Q: The target is a TetR/AcrR family transcriptional regulator from Streptomyces: MSWPAVTAADDTTDREHLRSALTSDSWAALHAAIVEAAPGAGSVLEVIDRVVSAMVHVGDRVLFLFASAEGNPSDADTPVANAVDELLVAEIERGQRQGELDATVPARWIQRMVWSIVYTGLHATGDGLVAGHGVDDLIRWTLRGAISAR

The starting design is a 70-residue minibinder: RREEIREKFVRFFRRRAEAERRGEDPNDVEELAYELSSLMLSDPGFGEALAEFLDEDWPDAIERVRREAA

A model of the two together, with the target as the first chain:
Amino acid sequence: MSWPAVTAADDTTDREHLRSALTSDSWAALHAAIVEAAPGAGSVLEVIDRVVSAMVHVGDRVLFLFASAEGNPSDADTPVANAVDELLVAEIERGQRQGELDATVPARWIQRMVWSIVYTGLHATGDGLVAGHGVDDLIRWTLRGAISAR
Amino acid sequence: RREEIREKFVRFFRRRAEAERRGEDPNDVEELAYELSSLMLSDPGFGEALAEFLDEDWPDAIERVRREAA
């Protein structure tokens, strides 16, 4: 009877499989939501407003991705994750070229600020620091102050 | 929330062990992933708790399943 031995032998593989499935699903949901936000349509500040709403709507799966990447850095180095990254950087660069966004800093610095402020808002909602229905307004207000051109 | 994740984990792996004992097709880890993803849609804070469970609680939870199946 090989029952417990079969389960034991697959323990690390099952954990990695489950994490991979959750990560893949979370990135796919985030990518789809950002594509639906219509990057390239309208001003870059309007695109960022829609992307923030999309990220907040995806919500806890964004928090899962952040927490998972702390222990498993390769989770953020997948084709879908890279596609999300490229979409965001392209919009930020467009905004810098058009004079909407601060062009004195690298586009990837602004991208990191977008992720960090979204994470902060989502975490603050989970902690009860802010009301859930107002968090996207607070995120957008904070971002506009940080990334807009003078 | 970690306790709710642990309960779903234990229930899933008990069913898998039972299916294997009967010579039946065991449930796929992807089914558990689907269930947990659904909770992330509707339960604030569940996503972070799930990542912590996978990193910190998994060894103890799987060992409990093994002891109960023995």

Where do they meet?

A: The site is mostly helical. Target L18, L22 and F64 offer a hydrophobic surface, bordered by polar residues including D14, R15, H17, R19, D60 and H123. The binder covers it mainly with helices 2 and 3 and the loop between them. All structures and binding effects here are computed predictions, not laboratory measurements. Each step is compared with the reference, the best design so far.

Q: What does G45R/A51S do?

A: Predicted affinity falls. In the binder's loop, R45 gains a salt bridge to target D127, but neighboring F46 and G47 lose their backbone hydrogen bonds to target D60. On helix 3, S51 keeps target F64 and A67 but loses S68. The loop may need glycine's flexibility, though either replacement could be responsible.

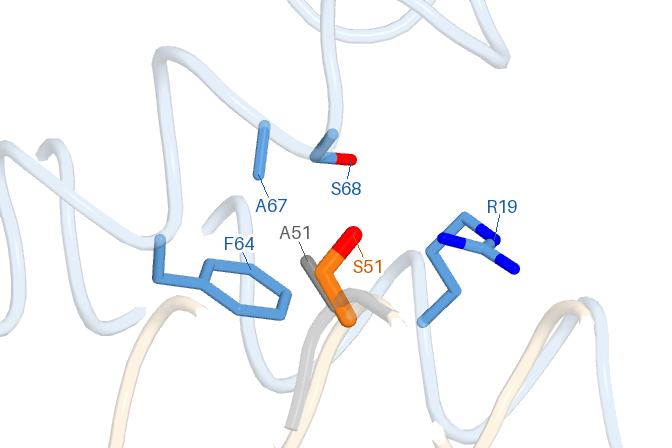
A51S beside target F64, A67 and S68, with the old side chain gray, the new one orange and target residues blue. In every panel, a dashed line is a polar contact in that particular model; a bond that most other predictions lack is treated as absent in the text.

Q: And V29R/E48S?

A: It ranks far worse, with no reliable placement on the target. In the reference, V29 on helix 2 lies against target D14, H17 and L18, while E48 on helix 3 hydrogen-bonds to target H123. Arginine may be too long for the first role, and serine too short for the second.

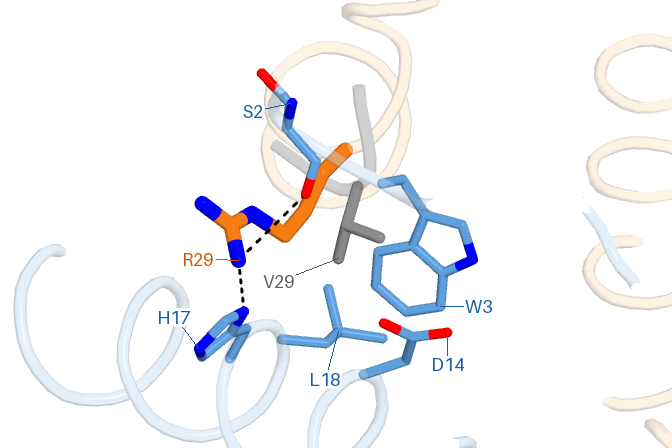
V29R with target D14, H17 and L18.

Q: How about A51M/R66L, both on helix 3?

A: This is a much poorer predicted binder, and its position is uncertain. Methionine may overfill the space that binder A51 occupies against target F64, A67 and S68. Leucine also cannot reproduce the salt bridge from binder R66 to target D11.

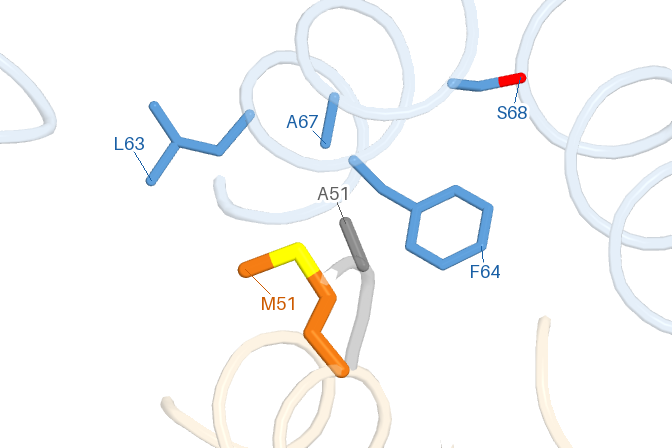
A51M near target L63, F64, A67 and S68.

Q: What happens with L50A/D55S on that helix?

A: It comes out behind in the prediction. Binder A50 still touches target F64 but no longer reaches L22, and S55 gives up the salt bridge to target R19. The backbone hydrogen bond from binder L54 to target R15 also disappears. Both shortenings plausibly contribute.

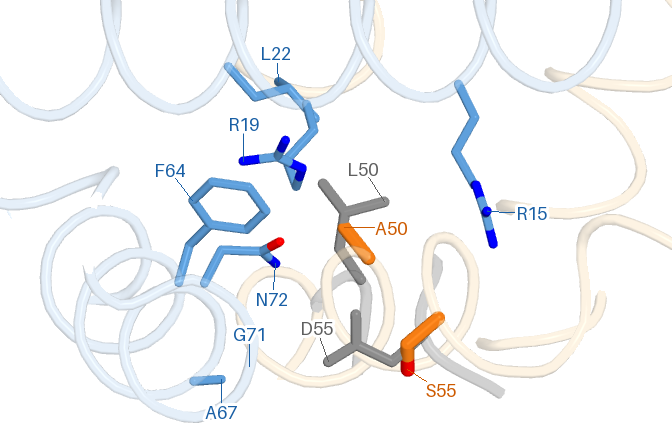
L50A/D55S with target R15, R19, L22 and F64.

Q: And R66M/A69F, near the binder's C-terminus?

A: The pair is computed to be unfavorable. Binder F69 gains packing against target W3, but M66 loses arginine's hydrogen bond to the target A8 backbone and its salt bridge to D11. The added hydrophobic contact apparently does not compensate.

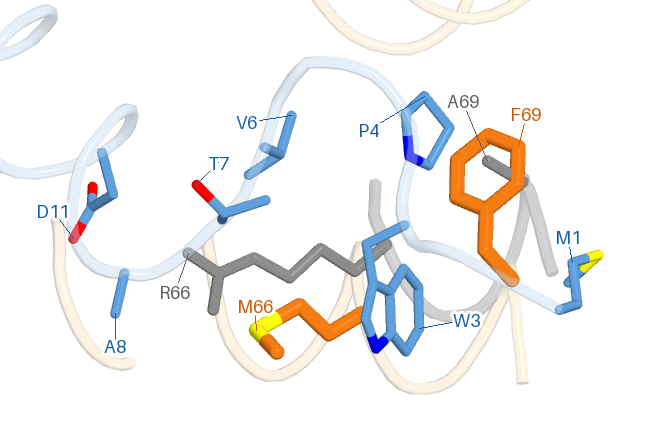
R66M/A69F beside target W3, A8 and D11.

Q: What about R16N/L50Y/L54M?

A: Predicted affinity falls sharply, and no dependable complex emerges. In the reference, R16 on helix 1 pairs with target D14, while binder L50 and L54 together cover target L18, R19, L22 and F64. Losing the charge or crowding this central patch could each be costly.

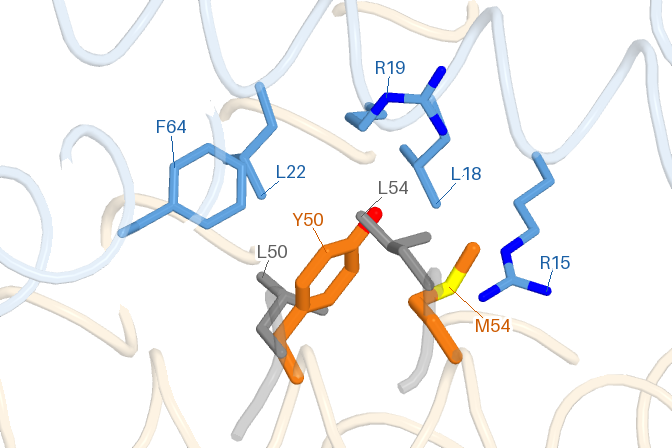
L50Y/L54M with target L18, R19, L22 and F64.

Q: How does R16Y/P59E fare?

A: It ranks worse. Binder Y16 only grazes target D14, where arginine forms a salt bridge. E59 on helix 3 gains a bridge to target R15, which proline hardly reaches. This suggests that a new charge pair need not repay the loss of another.

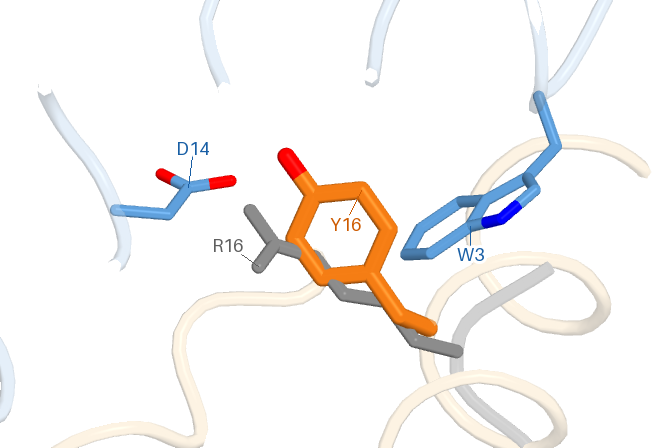
R16Y near target W3 and D14.

Q: What follows from V29K/L41Q/L50Y?

A: It comes out far behind in the prediction, without a trustworthy binding geometry. All three original side chains are nonpolar packing residues: V29 against target D14, H17 and L18, L41 on helix 2 against target R61, and L50 against target L22 and F64. Longer or bulkier groups may fit poorly, but their effects cannot be separated.

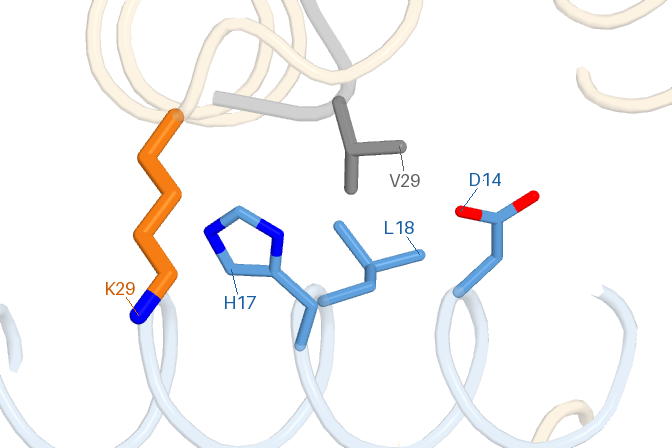
V29K laid onto the reference pose, with target D14, H17 and L18.

Q: And V29I/E30D/L50N?

A: Predicted affinity rises, and this becomes the reference. Binder I29 keeps valine's contacts with target D14, H17 and L18, and the shorter D30 retains the hydrogen bond to target H17. N50, although polar, still rests against target L22 and F64, while binder A51 loses target S68. Isoleucine may fill its space better, but these similar contacts do not explain the gain.

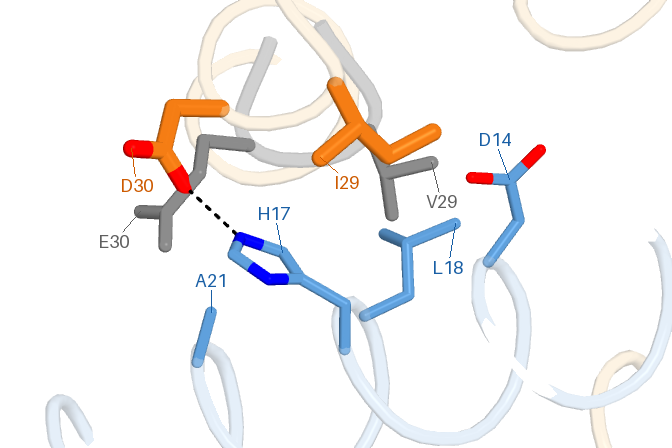
V29I/E30D beside target D14, H17, L18 and A21.

Q: From there, what does F46H/A51L/W58Q do on helix 3?

A: It is computed to be strongly unfavorable, leaving the docking unresolved. In the reference, binder W58 spreads across target D11, D14, R15 and L18, a surface glutamine is unlikely to cover. Leucine at 51 may crowd target F64 and A67, and histidine at 46 could disturb the backbone bond to target D60.

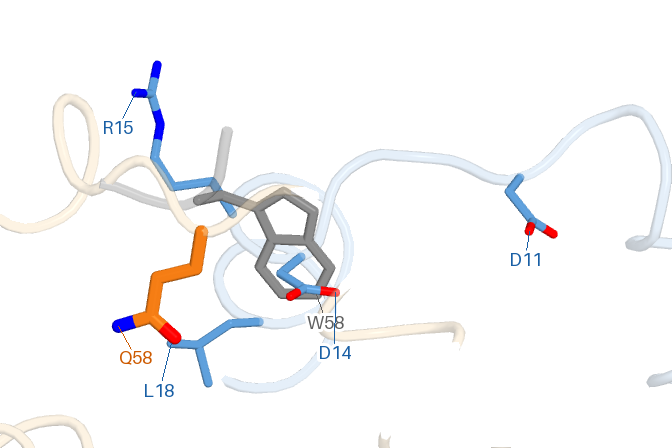
W58Q with target D11, D14, R15 and L18.

Q: What about P44R/G47N, where the loop enters helix 3?

A: It ranks far worse and has no convincing bound arrangement. Binder P44 only brushes target D60 in the reference, whereas G47 hydrogen-bonds to it through the backbone. Proline and glycine have unusual backbone preferences, so replacing them may reshape this turn.

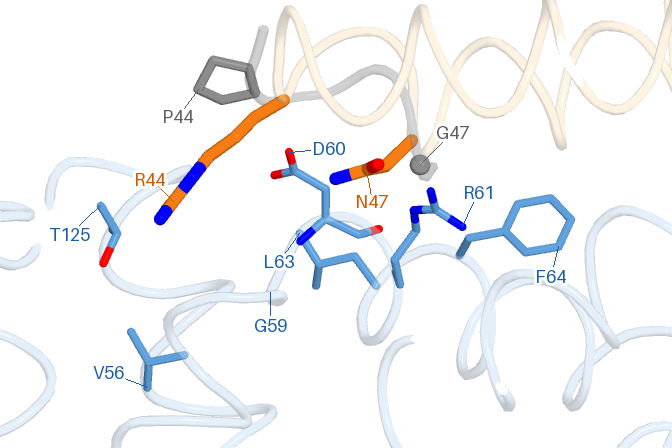
P44R/G47N near target D60, R61, L63 and F64.

Q: And N50A/L54I/W58Y?

A: Predicted affinity is about unchanged, so the reference stays. Binder A50 loses target L22, while I54 preserves leucine's contacts with target R15, L18 and R19. Y58 covers less than tryptophan but packs against target R15 and hydrogen-bonds to its backbone. Gains and losses may cancel.

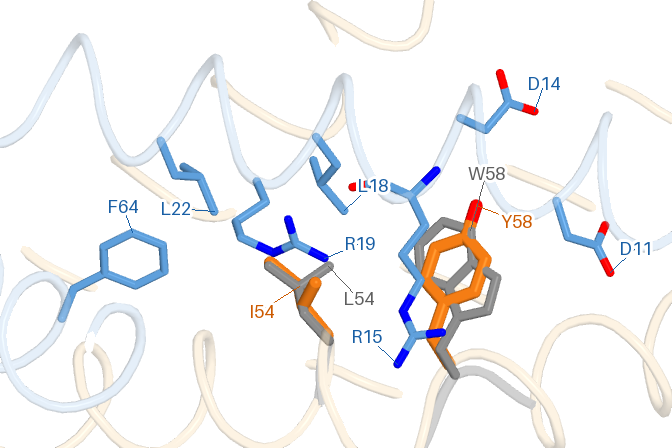
L54I/W58Y with target D11, D14, R15, L18 and R19.

Q: How does R16H/D30Q/R66F compare?

A: It is a far poorer predicted binder, with no secure placement. Histidine, shorter and mostly neutral, is unlikely to maintain binder R16's salt bridge to target D14. Glutamine may alter D30's hydrogen bond to target H17. Binder R66 only skims target T7 and D11 in this reference, so its part is unclear.

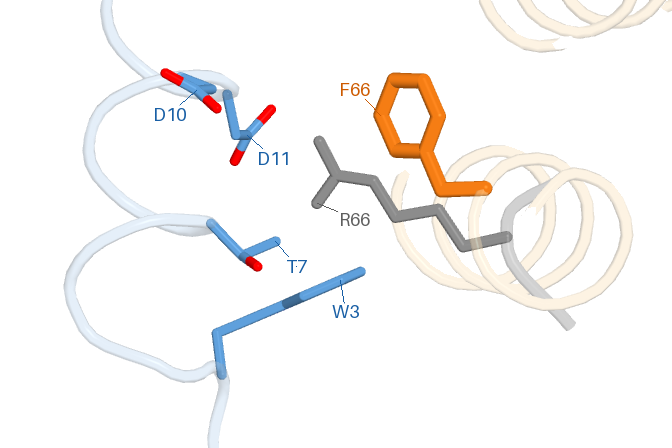
R66F laid onto the reference pose, with target W3, T7, D10 and D11.

Q: What does F13N/M40Q/R66K give?

A: Predicted affinity falls steeply, and the modelled complex is unreliable. M40 on helix 2 normally lies against target R61 and F64, where a polar amide may be poorly suited. Binder F13, on helix 1, and R66 have only marginal target contact, though F13 might support the binder's own fold.

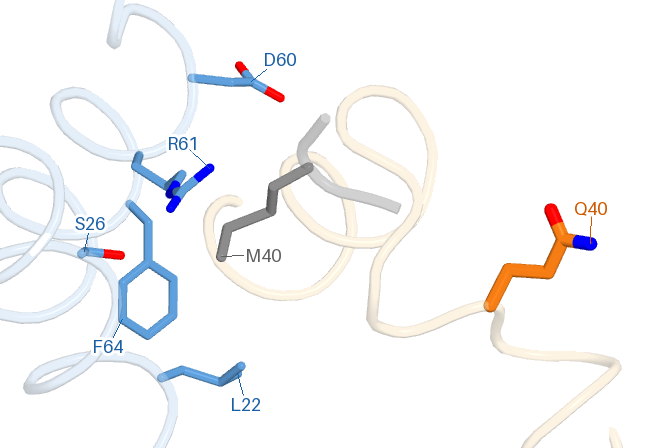
M40Q laid onto the reference pose, with target L22, R61 and F64.

Q: And F13L/L36V/E48S?

A: This lands far behind in the prediction, with no clear way of binding. L36 on helix 2 reaches target L18 and L22 in the reference, and valine is shorter and less suited to helices. Serine probably forfeits binder E48's hydrogen bond to target H123. F13's slight contact with target D14 explains little.

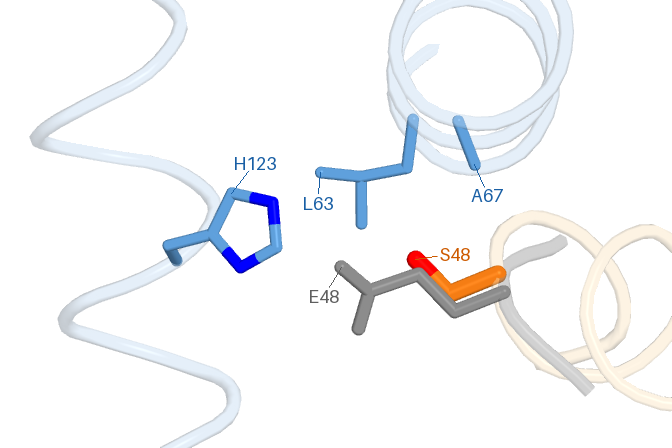
E48S beside target L63, A67 and H123.

Q: What about F13N/M40P?

A: It ranks much worse, and its interface cannot be read with confidence. Proline lacks a backbone amide hydrogen and may distort helix 2, besides removing methionine's packing against target R61 and F64. Both replacements of binder M40 come with F13N, however, so position 40 cannot take the blame alone.

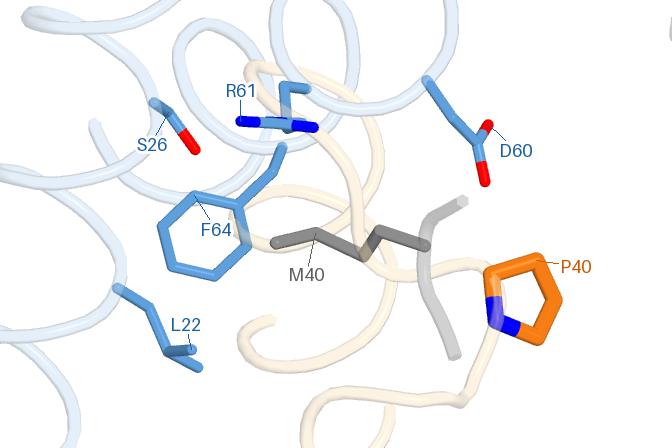
M40P laid onto the reference pose, with target L22, R61 and F64.

Q: How does A33Y/E48S turn out?

A: It is computed to be highly unfavorable. On helix 2, tyrosine replaces a barely engaged alanine, hydrogen-bonding to target D14 and packing against H17 and L18. Yet binder I29, D30 and S37 lose their respective contacts with target L18, H17 and D25, and S48 loses the hydrogen bond to target H123. The large ring seems to displace its neighbors.

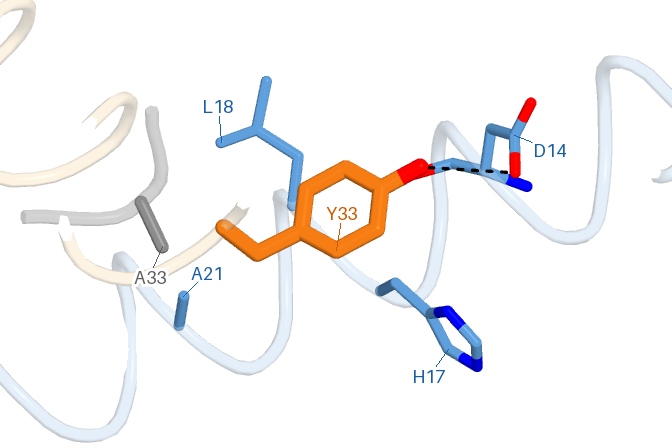
A33Y with target D14, H17, L18 and A21, the old binder laid onto the new pose.

Q: And D43T/L54I?

A: It comes out ahead in the prediction and becomes the reference. In the loop, T43 only grazes target D60, as aspartate does. Binder I54 keeps the backbone hydrogen bond to target R15 and packing against L18 and R19, while binder I29 loses target L18. Removing a negative charge near target D60 may ease repulsion, but the contacts do not settle the cause.

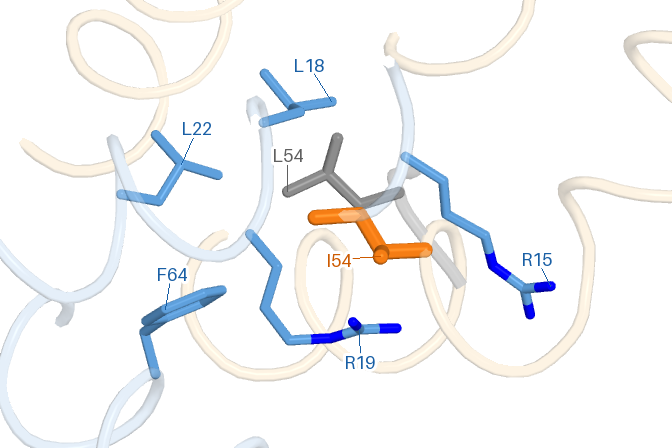
L54I with target R15, L18, R19, L22 and F64.

Q: Which design is best overall?

A: The one carrying V29I/E30D/D43T/L50N/L54I, a far better predicted binder than the start, with a confidently modelled interface: RREEIREKFVRFFRRRAEAERRGEDPNDIDELAYELSSLMLSTPGFGEANAEFIDEDWPDAIERVRREAA

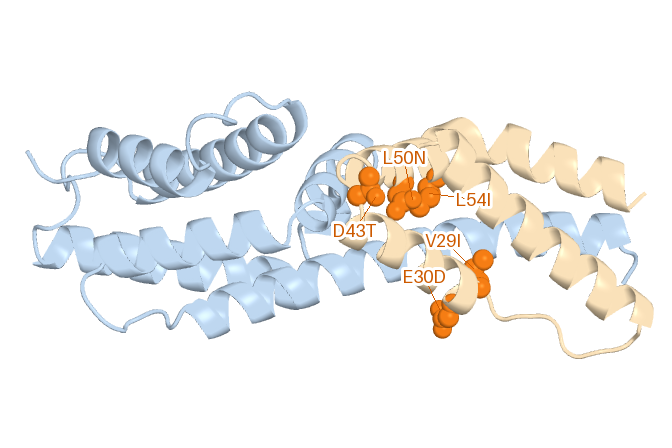
The final complex, with the target pale blue, the binder pale orange and side chains that differ from the start as orange spheres.

Q: What does this target want from a binder?

A: The predictions favor moderately sized nonpolar residues at the center: binder L32, L36, M40 and I54 over target L18, L22 and F64, with I29 alongside. Binder position 50 accepts asparagine, 51 seems best as alanine, and 58 suits an aromatic ring.

Around that center, they favor pairing binder R16 with target D14, D55 with target R19, D30 with target H17, and E48 with target H123. Binder glycines 45 and 47 appear to suit the turn that presents its backbone to target D60.

The predictions disfavor designs with long positive side chains at binder position 29, added bulk at 33, 50 or 51, glutamine or proline at 40, or serine at 48. Because every replacement comes in a combination, these preferences remain inferences.